Redesigning an antibody against a 4-vinyl reductase domain protein

The target was a 4-vinyl reductase (4VR) domain-containing protein from Gammaproteobacteria: MKGAVFIAFNEMIESTAGIDTWEQLLQKVQPQSDGVYTSVESYPDEELFNLVQALSEISGIEVASLVEAFGRSLFKSLNDKYPQFTAQEETFFSFIKSIDGTIHKEVNKLYTNAHLPKIQCSNNNNDELLMLYNSPRKLCVLAEGLIAGAALHYKVDCTIEHQQCMHHGADECLILLRINSPQPPHGVANE

The starting antibody Fv had these sequences: VH: QVQLVQSGAEVKKPGASVKVSCKASGYFSLVFDRHWVRQAPGQGLEWIGEFVNVINYTNYNEKFKSKATMTVDTSTNTAYMELSSLRSEDTAVYYCASRPRVLRRKPQSYWGQGTLVTVSS VL: DIQMTQSPSSLSASVGDRVTITCSASSSVTNVYWYQQKPGKAPKLLIYDTSKLQSGVPSRFSGSGSGTDYTFTISSLQPEDIATYYCQQQSRLGSTFGQGTKVEIK

Folding the sequences together gives this model.
Amino acid sequence: MKGAVFIAFNEMIESTAGIDTWEQLLQKVQPQSDGVYTSVESYPDEELFNLVQALSEISGIEVASLVEAFGRSLFKSLNDKYPQFTAQEETFFSFIKSIDGTIHKEVNKLYTNAHLPKIQCSNNNNDELLMLYNSPRKLCVLAEGLIAGAALHYKVDCTIEHQQCMHHGADECLILLRINSPQPPHGVANE
Amino acid sequence: QVQLVQSGAEVKKPGASVKVSCKASGYFSLVFDRHWVRQAPGQGLEWIGEFVNVINYTNYNEKFKSKATMTVDTSTNTAYMELSSLRSEDTAVYYCASRPRVLRRKPQSYWGQGTLVTVSS
Amino acid sequence: DIQMTQSPSSLSASVGDRVTITCSASSSVTNVYWYQQKPGKAPKLLIYDTSKLQSGVPSRFSGSGSGTDYTFTISSLQPEDIATYYCQQQSRLGSTFGQGTKVEIK
Repeated sequence: MKGAVFIAFNEMIESTAGIDTWEQLLQKVQPQSDGVYTSVESYPDEELFNLVQALSEISGIEVASLVEAFGRSLFKSLNDKYPQFTAQEETFFSFIKSIDGTIHKEVNKLYTNAHLPKIQCSNNNNDELLMLYNSPRKLCVLAEGLIAGAALHYKVDCTIEHQQCMHHGADECLILLRINSPQPPHGVANE
Repeated sequence: QVQLVQSGAEVKKPGASVKVSCKASGYFSLVFDRHWVRQAPGQGLEWIGEFVNVINYTNYNEKFKSKATMTVDTSTNTAYMELSSLRSEDTAVYYCASRPRVLRRKPQSYWGQGTLVTVSS
Repeated sequence: DIQMTQSPSSLSASVGDRVTITCSASSSVTNVYWYQQKPGKAPKLLIYDTSKLQSGVPSRFSGSGSGTDYTFTISSLQPEDIATYYCQQQSRLGSTFGQGTKVEIK
């Protein structure tokens, strides 16, 4: 994982649980990086998982819930740094469809050895998007958190339904995203 | 283990303000957003608004935009709701609660015990 | 703002009866949540995402619906089910509760 991910995790912990909590995680895990991350450098995925596991033990919160919350925070952090990707897409679904094409191309230009998941999308209708992707099991909860973060940005309520899961030996995850269609002119605050 | 503990009952005069607190146990603010609901005597539940931690965004019911101000202090894990320009119709029990739906997970619905605010001359 | 209209406002039924409460939205919503509230207590979530039971909720409670029309059912009313029931729509744009349905035993 890139150091930017670890920096975003550190920032989330400090802003929601305080600096003392971050220091507790470092003392408990004693990561090889010593908690010092350079945004563009790569670090082992295991180091992040160990930090999340330690946070789960300290907080009593399930790992999956923490990873989902981190995905929401990570999306906010990435969008603050790279706002052009959401600015180019008017809708939540058009943004999700753009991830595999435009966004993955730009990440690969800036960061060598970025191992990005392959994502394919098709609409069932205006309110439903089928999303097919392959990712390691422990990263699909993070992907769902990132999707939730995007939904927050576009101010839509999105639900996720797993129609096919890699847990059952499938090569890919098939996910149905559902949103409420905007009604004409229901609320000015929608904008 | 997760608890939302609210401040005690308040008696106020019309035109005054009140600040209700809602302290969460442990690391609640890591994963949960708080929202506020009121219930006047003999009446139904009325949503006031929510604070969305990750984007530092307050979403108010239009009815309460000029009445209520919601804040969260993460260092003490405490949410606050201030009600201004109190009127007798603001007499109610005020609840803090967690948002009932998290995207992927089963909802973990937590409610404070409620805070009675009585507005009388 | 989306209004949620419950029907009936109150009902009386015998132990063992099927109880049905409806909730109608002024415009389409994604999901509805159902709460039970006993006097002097905070509401308790029973049904989330329209039809899914919260942990520890007896299977006699159920929910269904889509779009603007939603239904909550108690398949066999028990004495401990005396309460007021509320539907709720929830979104990042705002939330609303129905006005409530008071359920009593005859």

Every structure and binding outcome here was computed, and nothing was measured.

The first variant combined H:D33T, H:R104H and L:S28F (H: and L: mark the antibody's heavy and light chains, each numbered sequentially, and unprefixed residues are the target's). H:Asp33 had formed a salt bridge with Arg72, H:Arg104 another with Glu144, and the backbone of L:Ser28 a hydrogen bond with Asn180. The variant was predicted to bind far more weakly than the starting design, which remained the current lead. It could not be placed reliably on the target. Giving up both charge pairs at once may have been too costly.

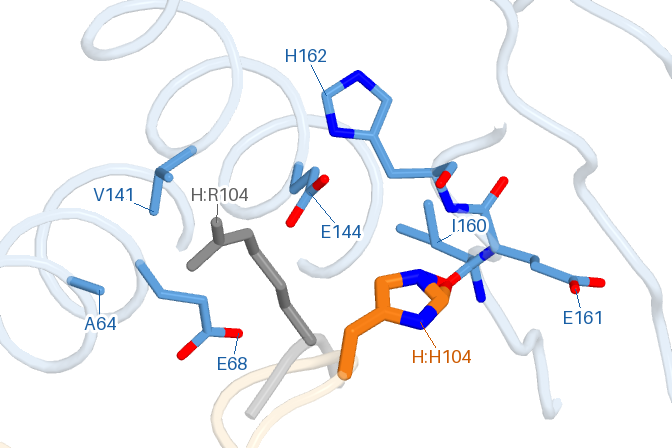
H:R104H near Glu144, Ile160 and His162, with the old side chain gray, the new one orange and the target's residues blue. Dashes in these pictures mark polar contacts in a single prediction; the discussion ignores those that don't recur across predictions.

Next came H:L30P in CDR-H1 and H:L103V in CDR-H3. H:Leu30 had rested against Ile61, and H:Leu103 against Ala148 and Ile160. The predicted binding was much weakened, and both replacements were dropped. No dependable complex emerged. Proline restricts the backbone and valine has less reach than leucine, so either could have loosened a hydrophobic contact.

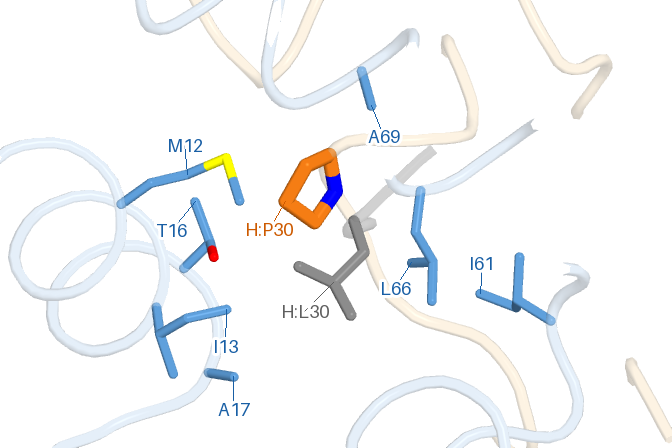
H:L30P with Met12, Ile61 and Leu66.

H:V52I and L:T30S altered residues that only grazed the target, H:Val52 at Arg72 and Leu152, and L:Thr30 at Thr159, Ile179 and Asn180. The prediction pointed to an affinity gain, making this the current lead. H:Ile52 still only brushed Leu152, but L:Ser30 hydrogen-bonded to Asp157 and Asn180. Elsewhere, H:Leu30 reached Leu66 and H:Leu103 reached Glu68. Shedding threonine's methyl group may have let the hydroxyl settle against this polar patch, though the isoleucine could have contributed too.

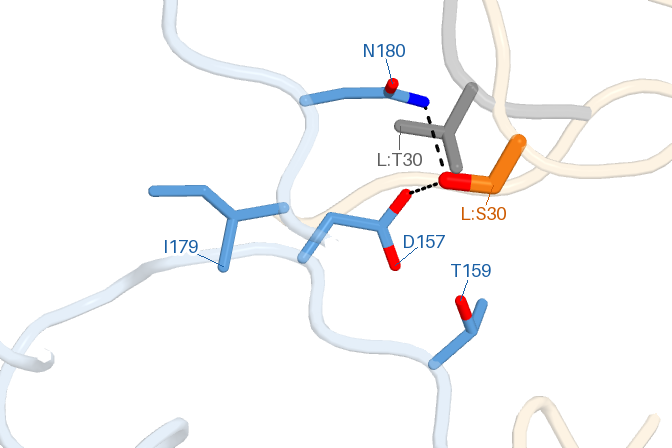
L:T30S with Asp157, Thr159 and Asn180.

Another variant joined H:Y27D, H:L103A and L:S30Y. H:Tyr27 had lain across Ala17, Thr21, Ile58 and Ser59, H:Leu103 had touched Glu68 and Ile160, and L:Ser30 had bonded to Asp157 and Asn180. The computed verdict was strongly unfavorable, and the variant was discarded. Its position on the target was uncertain. Any of the changes could be responsible: a charge replacing an aromatic ring, a shortened hydrophobic side chain, or a bulky ring where serine had fitted.

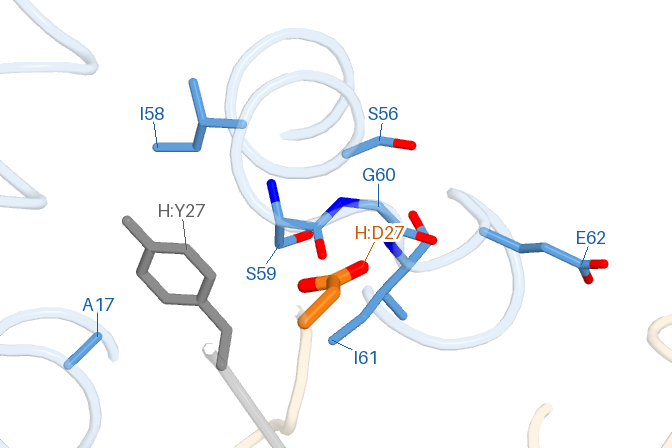
H:Y27D, overlaid on the earlier design's pose, with Ala17, Ile58 and Ser59.

H:Q108F and L:S28G followed. H:Gln108 in CDR-H3 had no consistent contact with the target, and L:Ser28 in CDR-L1 only skimmed Asn180. Predicted binding deteriorated sharply, so the current lead stood. The variant had no trustworthy binding mode, which such marginal contacts do not explain. An effect on loop shape is possible.

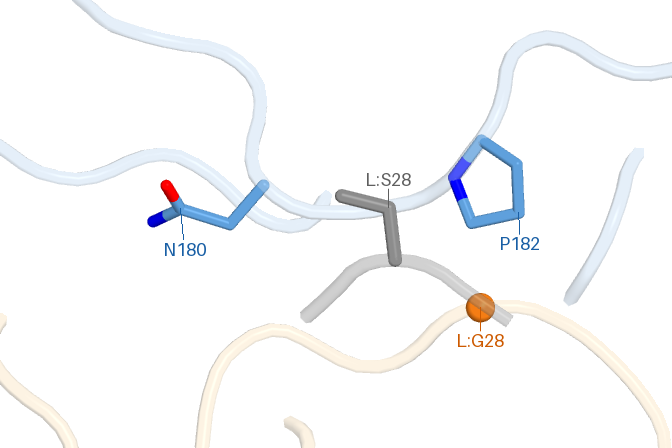
L:S28G beside Asn180 and Pro182.

H:I55M in CDR-H2 was then paired with H:R104H. H:Ile55 had leaned on Lys76, while H:Arg104 had its salt bridge to Glu144 and a hydrogen bond to His162. With these replacements, binding was expected to improve, and the variant became the current lead. H:Met55 kept Lys76 and extended to Leu152 and His153. H:His104 sat against Glu144, Ile160 and His162 and hydrogen-bonded to the backbone of Ile160. Methionine's flexible reach and histidine's compact polar ring may both have helped. The Glu144 salt bridge was evidently dispensable here, so H:R104H alone may not explain the first variant's result.

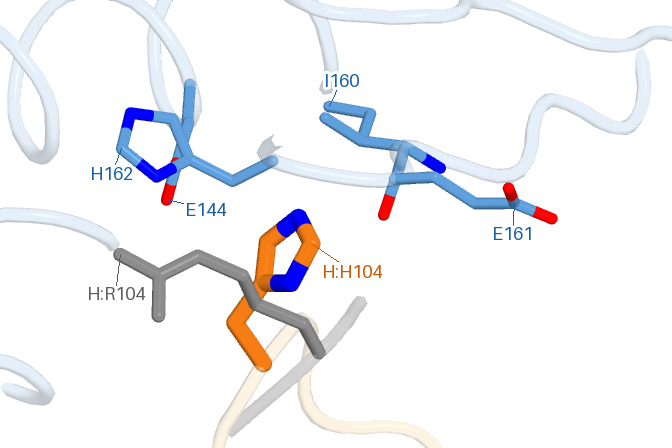
H:R104H with Glu144, Ile160 and His162.

The next pair was H:V31F and H:Q108R. H:Val31 had touched Ile61 and Ser65, with a backbone hydrogen bond to Arg72, while H:Gln108 had no stable partner. The variant was predicted to bind more weakly than the current lead and was set aside. The antibody shifted on the target. H:Phe31 met Met12, Thr16 and Leu66, while H:Leu30 lost Leu55, Ile61 and Leu66, and H:Arg108 found no lasting contact. The large ring probably displaced its neighbor from the hydrophobic patch, a loss that a regained salt bridge between H:Asp33 and Arg72 did not offset.

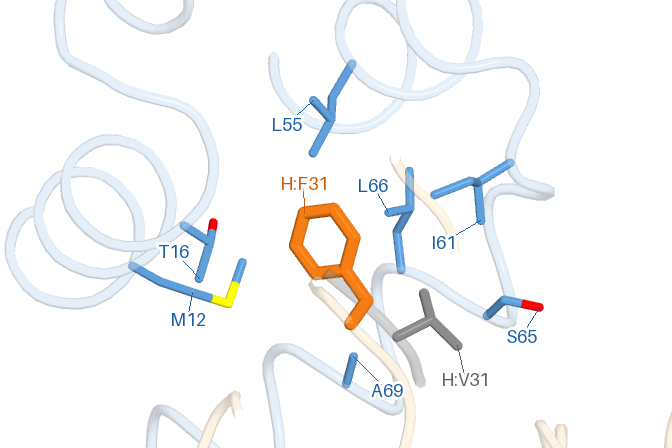
H:V31F with Met12, Thr16, Ile61 and Leu66.

H:M55P and H:L103Q came next. H:Met55 had contacted Lys76, Leu152 and His153, and H:Leu103 had contacted Glu68, Ala148 and Ile160. The binding prediction came out weaker, and neither replacement was kept. H:Pro55 no longer reached His153, H:Gln103 retained only Glu68, and H:Val31 lost its bond to Arg72. A polar amide probably suited Ala148 and Ile160 less well than leucine, although proline may have shared the blame.

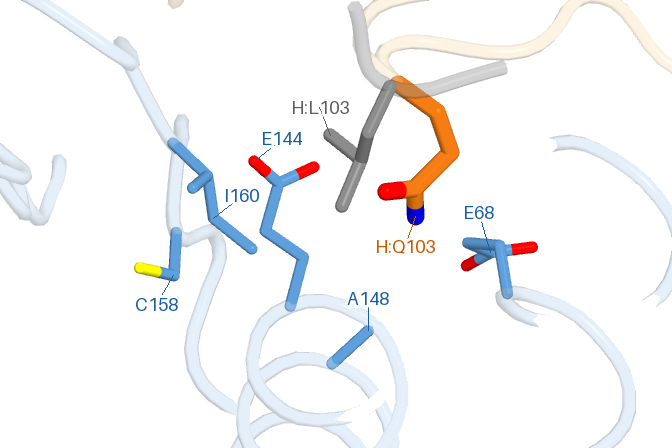
H:L103Q with Glu68, Ala148 and Ile160.

H:P100L and L:R92P changed both third CDRs. H:Pro100 had no persistent target contact, whereas L:Arg92 lay along Lys155, Val156 and Asp157, its backbone bonded to Asp157. The models suggested higher affinity, and this became the current lead. H:Leu100 only grazed Ile61 and Ser65. L:Pro92 lost the hydrogen bond but kept those neighbors and added Leu152. H:Val54 gained a backbone bond to Ser73, while H:Leu30 lost Ile61 and Leu66. A compact, uncharged ring may fit better beside Leu152 and Lys155, though removing the heavy-chain proline could also have relaxed CDR-H3.

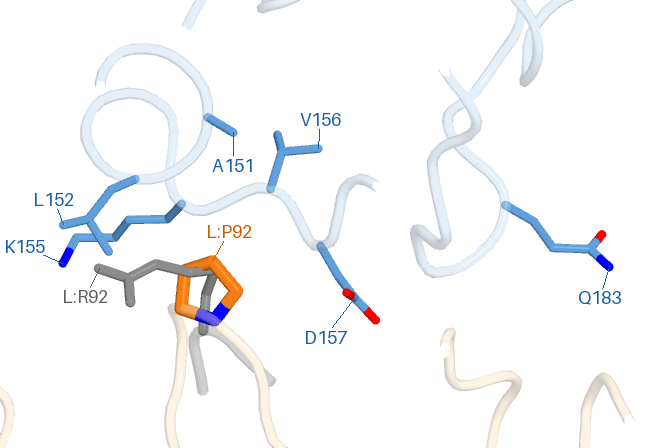
L:R92P with Leu152, Lys155, Val156 and Asp157.

In CDR-H2, H:N53D accompanied H:Y57L. H:Asn53 had just brushed Thr16, and H:Tyr57 had pressed on Leu152 and hydrogen-bonded to Lys155. The computed verdict was about neutral, so the current lead stayed. H:Asp53 remained marginal, and H:Leu57 lost the hydrogen bond and only skimmed Leu152. Either the tyrosine contributed little, or rearranged contacts elsewhere made up for it.

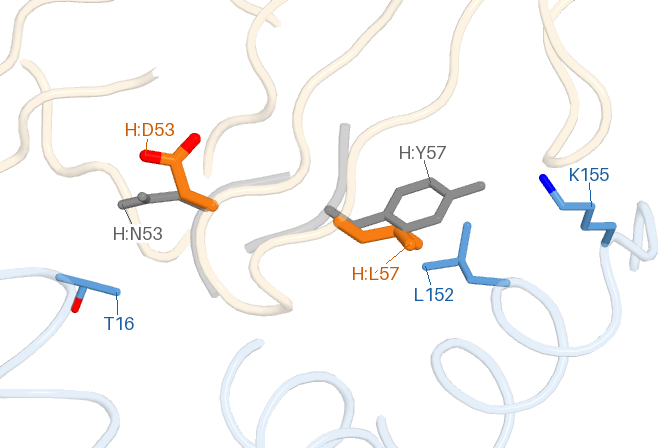
H:Y57L and H:N53D with Thr16, Leu152 and Lys155.

H:L30M, H:Y57T and L:S28F were tried together. H:Leu30 by then touched only Leu55, H:Tyr57 still engaged Leu152 and Lys155, and L:Ser28 rested on Asn180. Predicted binding improved, and all three passed into the current lead. H:Met30 spread across Met12, Ile13, Thr16, Ala17 and Leu55, and nearby H:Phe28 gained Ala17, Thr21 and Leu55. H:Thr57 merely grazed Lys76, and L:Phe28 stayed on Asn180. Better filling of the hydrophobic patch by CDR-H1 is the likeliest reason, although methionine was never tested alone.

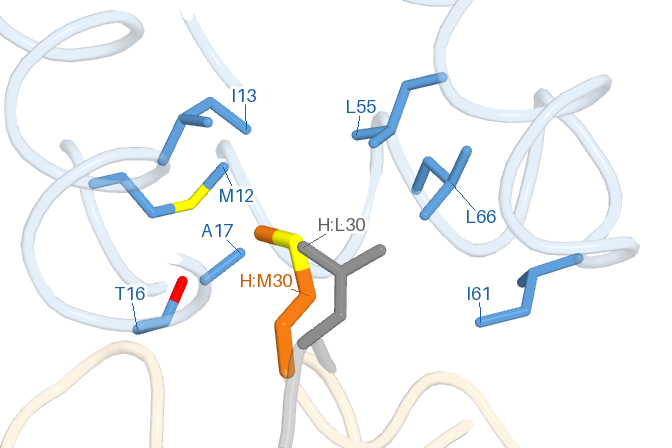
H:L30M with Met12, Ile13, Thr16, Ala17 and Leu55.

Then came H:V31P and L:S30G. H:Val31 had nestled against Ile61, Leu66 and Ala69, and L:Ser30 had bonded to Asp157 and Asn180. Binding was expected to be essentially unaffected, and the replacements were not adopted. H:Pro31 kept only Ile61, L:Gly30 kept only the backbone bond to Asp157, and H:Met30 lost Ile13 and Ala17. The contacts alone do not explain this tolerance, but small size may matter more at L:30 than the hydroxyl does.

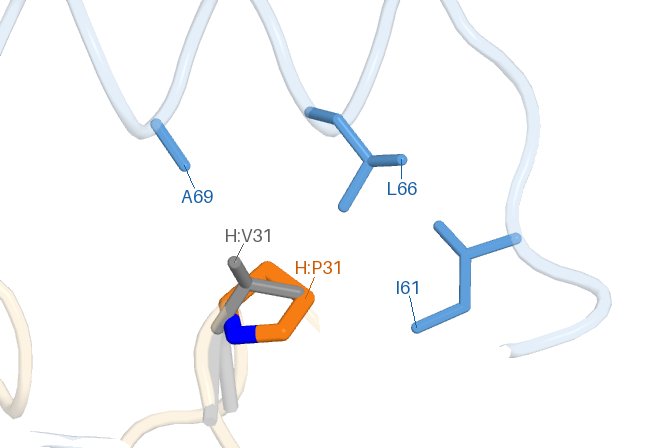
H:V31P with Ile61, Leu66 and Ala69.

H:M55Y was combined with L:S30Q. H:Met55 had lain against Arg72, Lys76 and Leu152, and L:Ser30 had its hydrogen bonds to Asp157 and Asn180. The variant was predicted to bind far more weakly than the current lead and was dropped. H:Tyr55 gave up Arg72 but bonded to the backbone of Gly149, and L:Gln30 bonded to the backbones of Asp157 and Arg178. Meanwhile, H:Val54 lost Met12 and Ala69, and H:Met30 lost Ala17. The bulkier side chains may have pried the heavy chain from its seat despite their new hydrogen bonds.

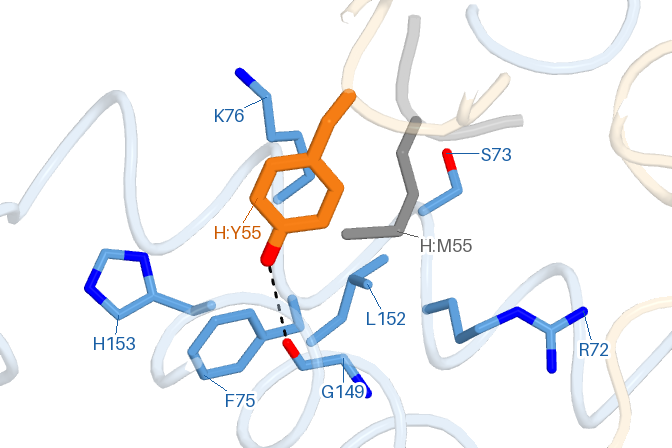
H:M55Y with Arg72, Lys76, Gly149 and Leu152.

H:T57Q and L:V29T altered peripheral residues, with H:Thr57 just reaching Lys76 and L:Val29 just reaching Asp157 and Asn180. The binding prediction was roughly unchanged, and the current lead was retained. Both new side chains made the same glancing contacts, and L:Ser30 lost its bond to Asn180. These positions probably contribute little directly.

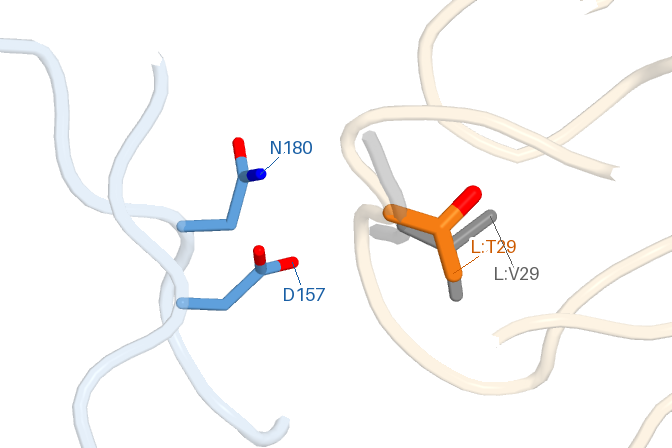
L:V29T with Asp157 and Asn180.

The best design overall carried H:L30M, H:V52I, H:I55M, H:Y57T, H:P100L, H:R104H, L:S28F, L:T30S and L:R92P. It had a confidently modelled interface and was predicted to bind far better than the starting antibody: VH: QVQLVQSGAEVKKPGASVKVSCKASGYFSMVFDRHWVRQAPGQGLEWIGEFINVMNTTNYNEKFKSKATMTVDTSTNTAYMELSSLRSEDTAVYYCASRLRVLHRKPQSYWGQGTLVTVSS VL: DIQMTQSPSSLSASVGDRVTITCSASSFVSNVYWYQQKPGKAPKLLIYDTSKLQSGVPSRFSGSGSGTDYTFTISSLQPEDIATYYCQQQSPLGSTFGQGTKVEIK

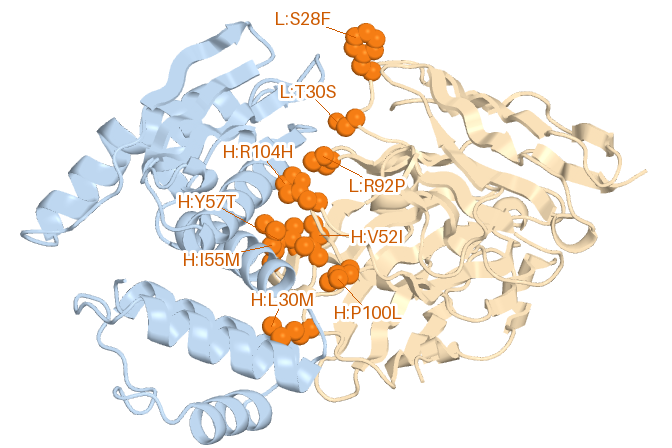
The final complex, with the target pale blue, the antibody pale orange and the side chains that differ from the start as orange spheres.

For this target, the predictions favored hydrophobic side chains fitted to several patches. H:Phe28, a flexible H:Met30 and a modestly sized H:Val31 covered the surface around Met12, Ala17, Leu55 and Ile61. H:Val54 and H:Met55 lay against the helix bearing Ala69, Arg72, Ser73 and Lys76. H:Leu103 met Ala148 and Ile160, and a compact L:Pro92 sat against Ala151, Leu152 and the Lys155 to Asp157 loop. The favored polar contacts included H:His104 with the backbone of Ile160, H:Arg105 with Ser65 and Glu68, and a small residue at L:30 with Asp157. H:57 tolerated varied side chains.

The predictions disfavored variants with shorter or polar residues at H:103, aromatic rings at H:31 or H:55, proline at H:30 or H:55, or larger side chains at L:30. Because replacements always came in combination, each of these preferences remains an inference.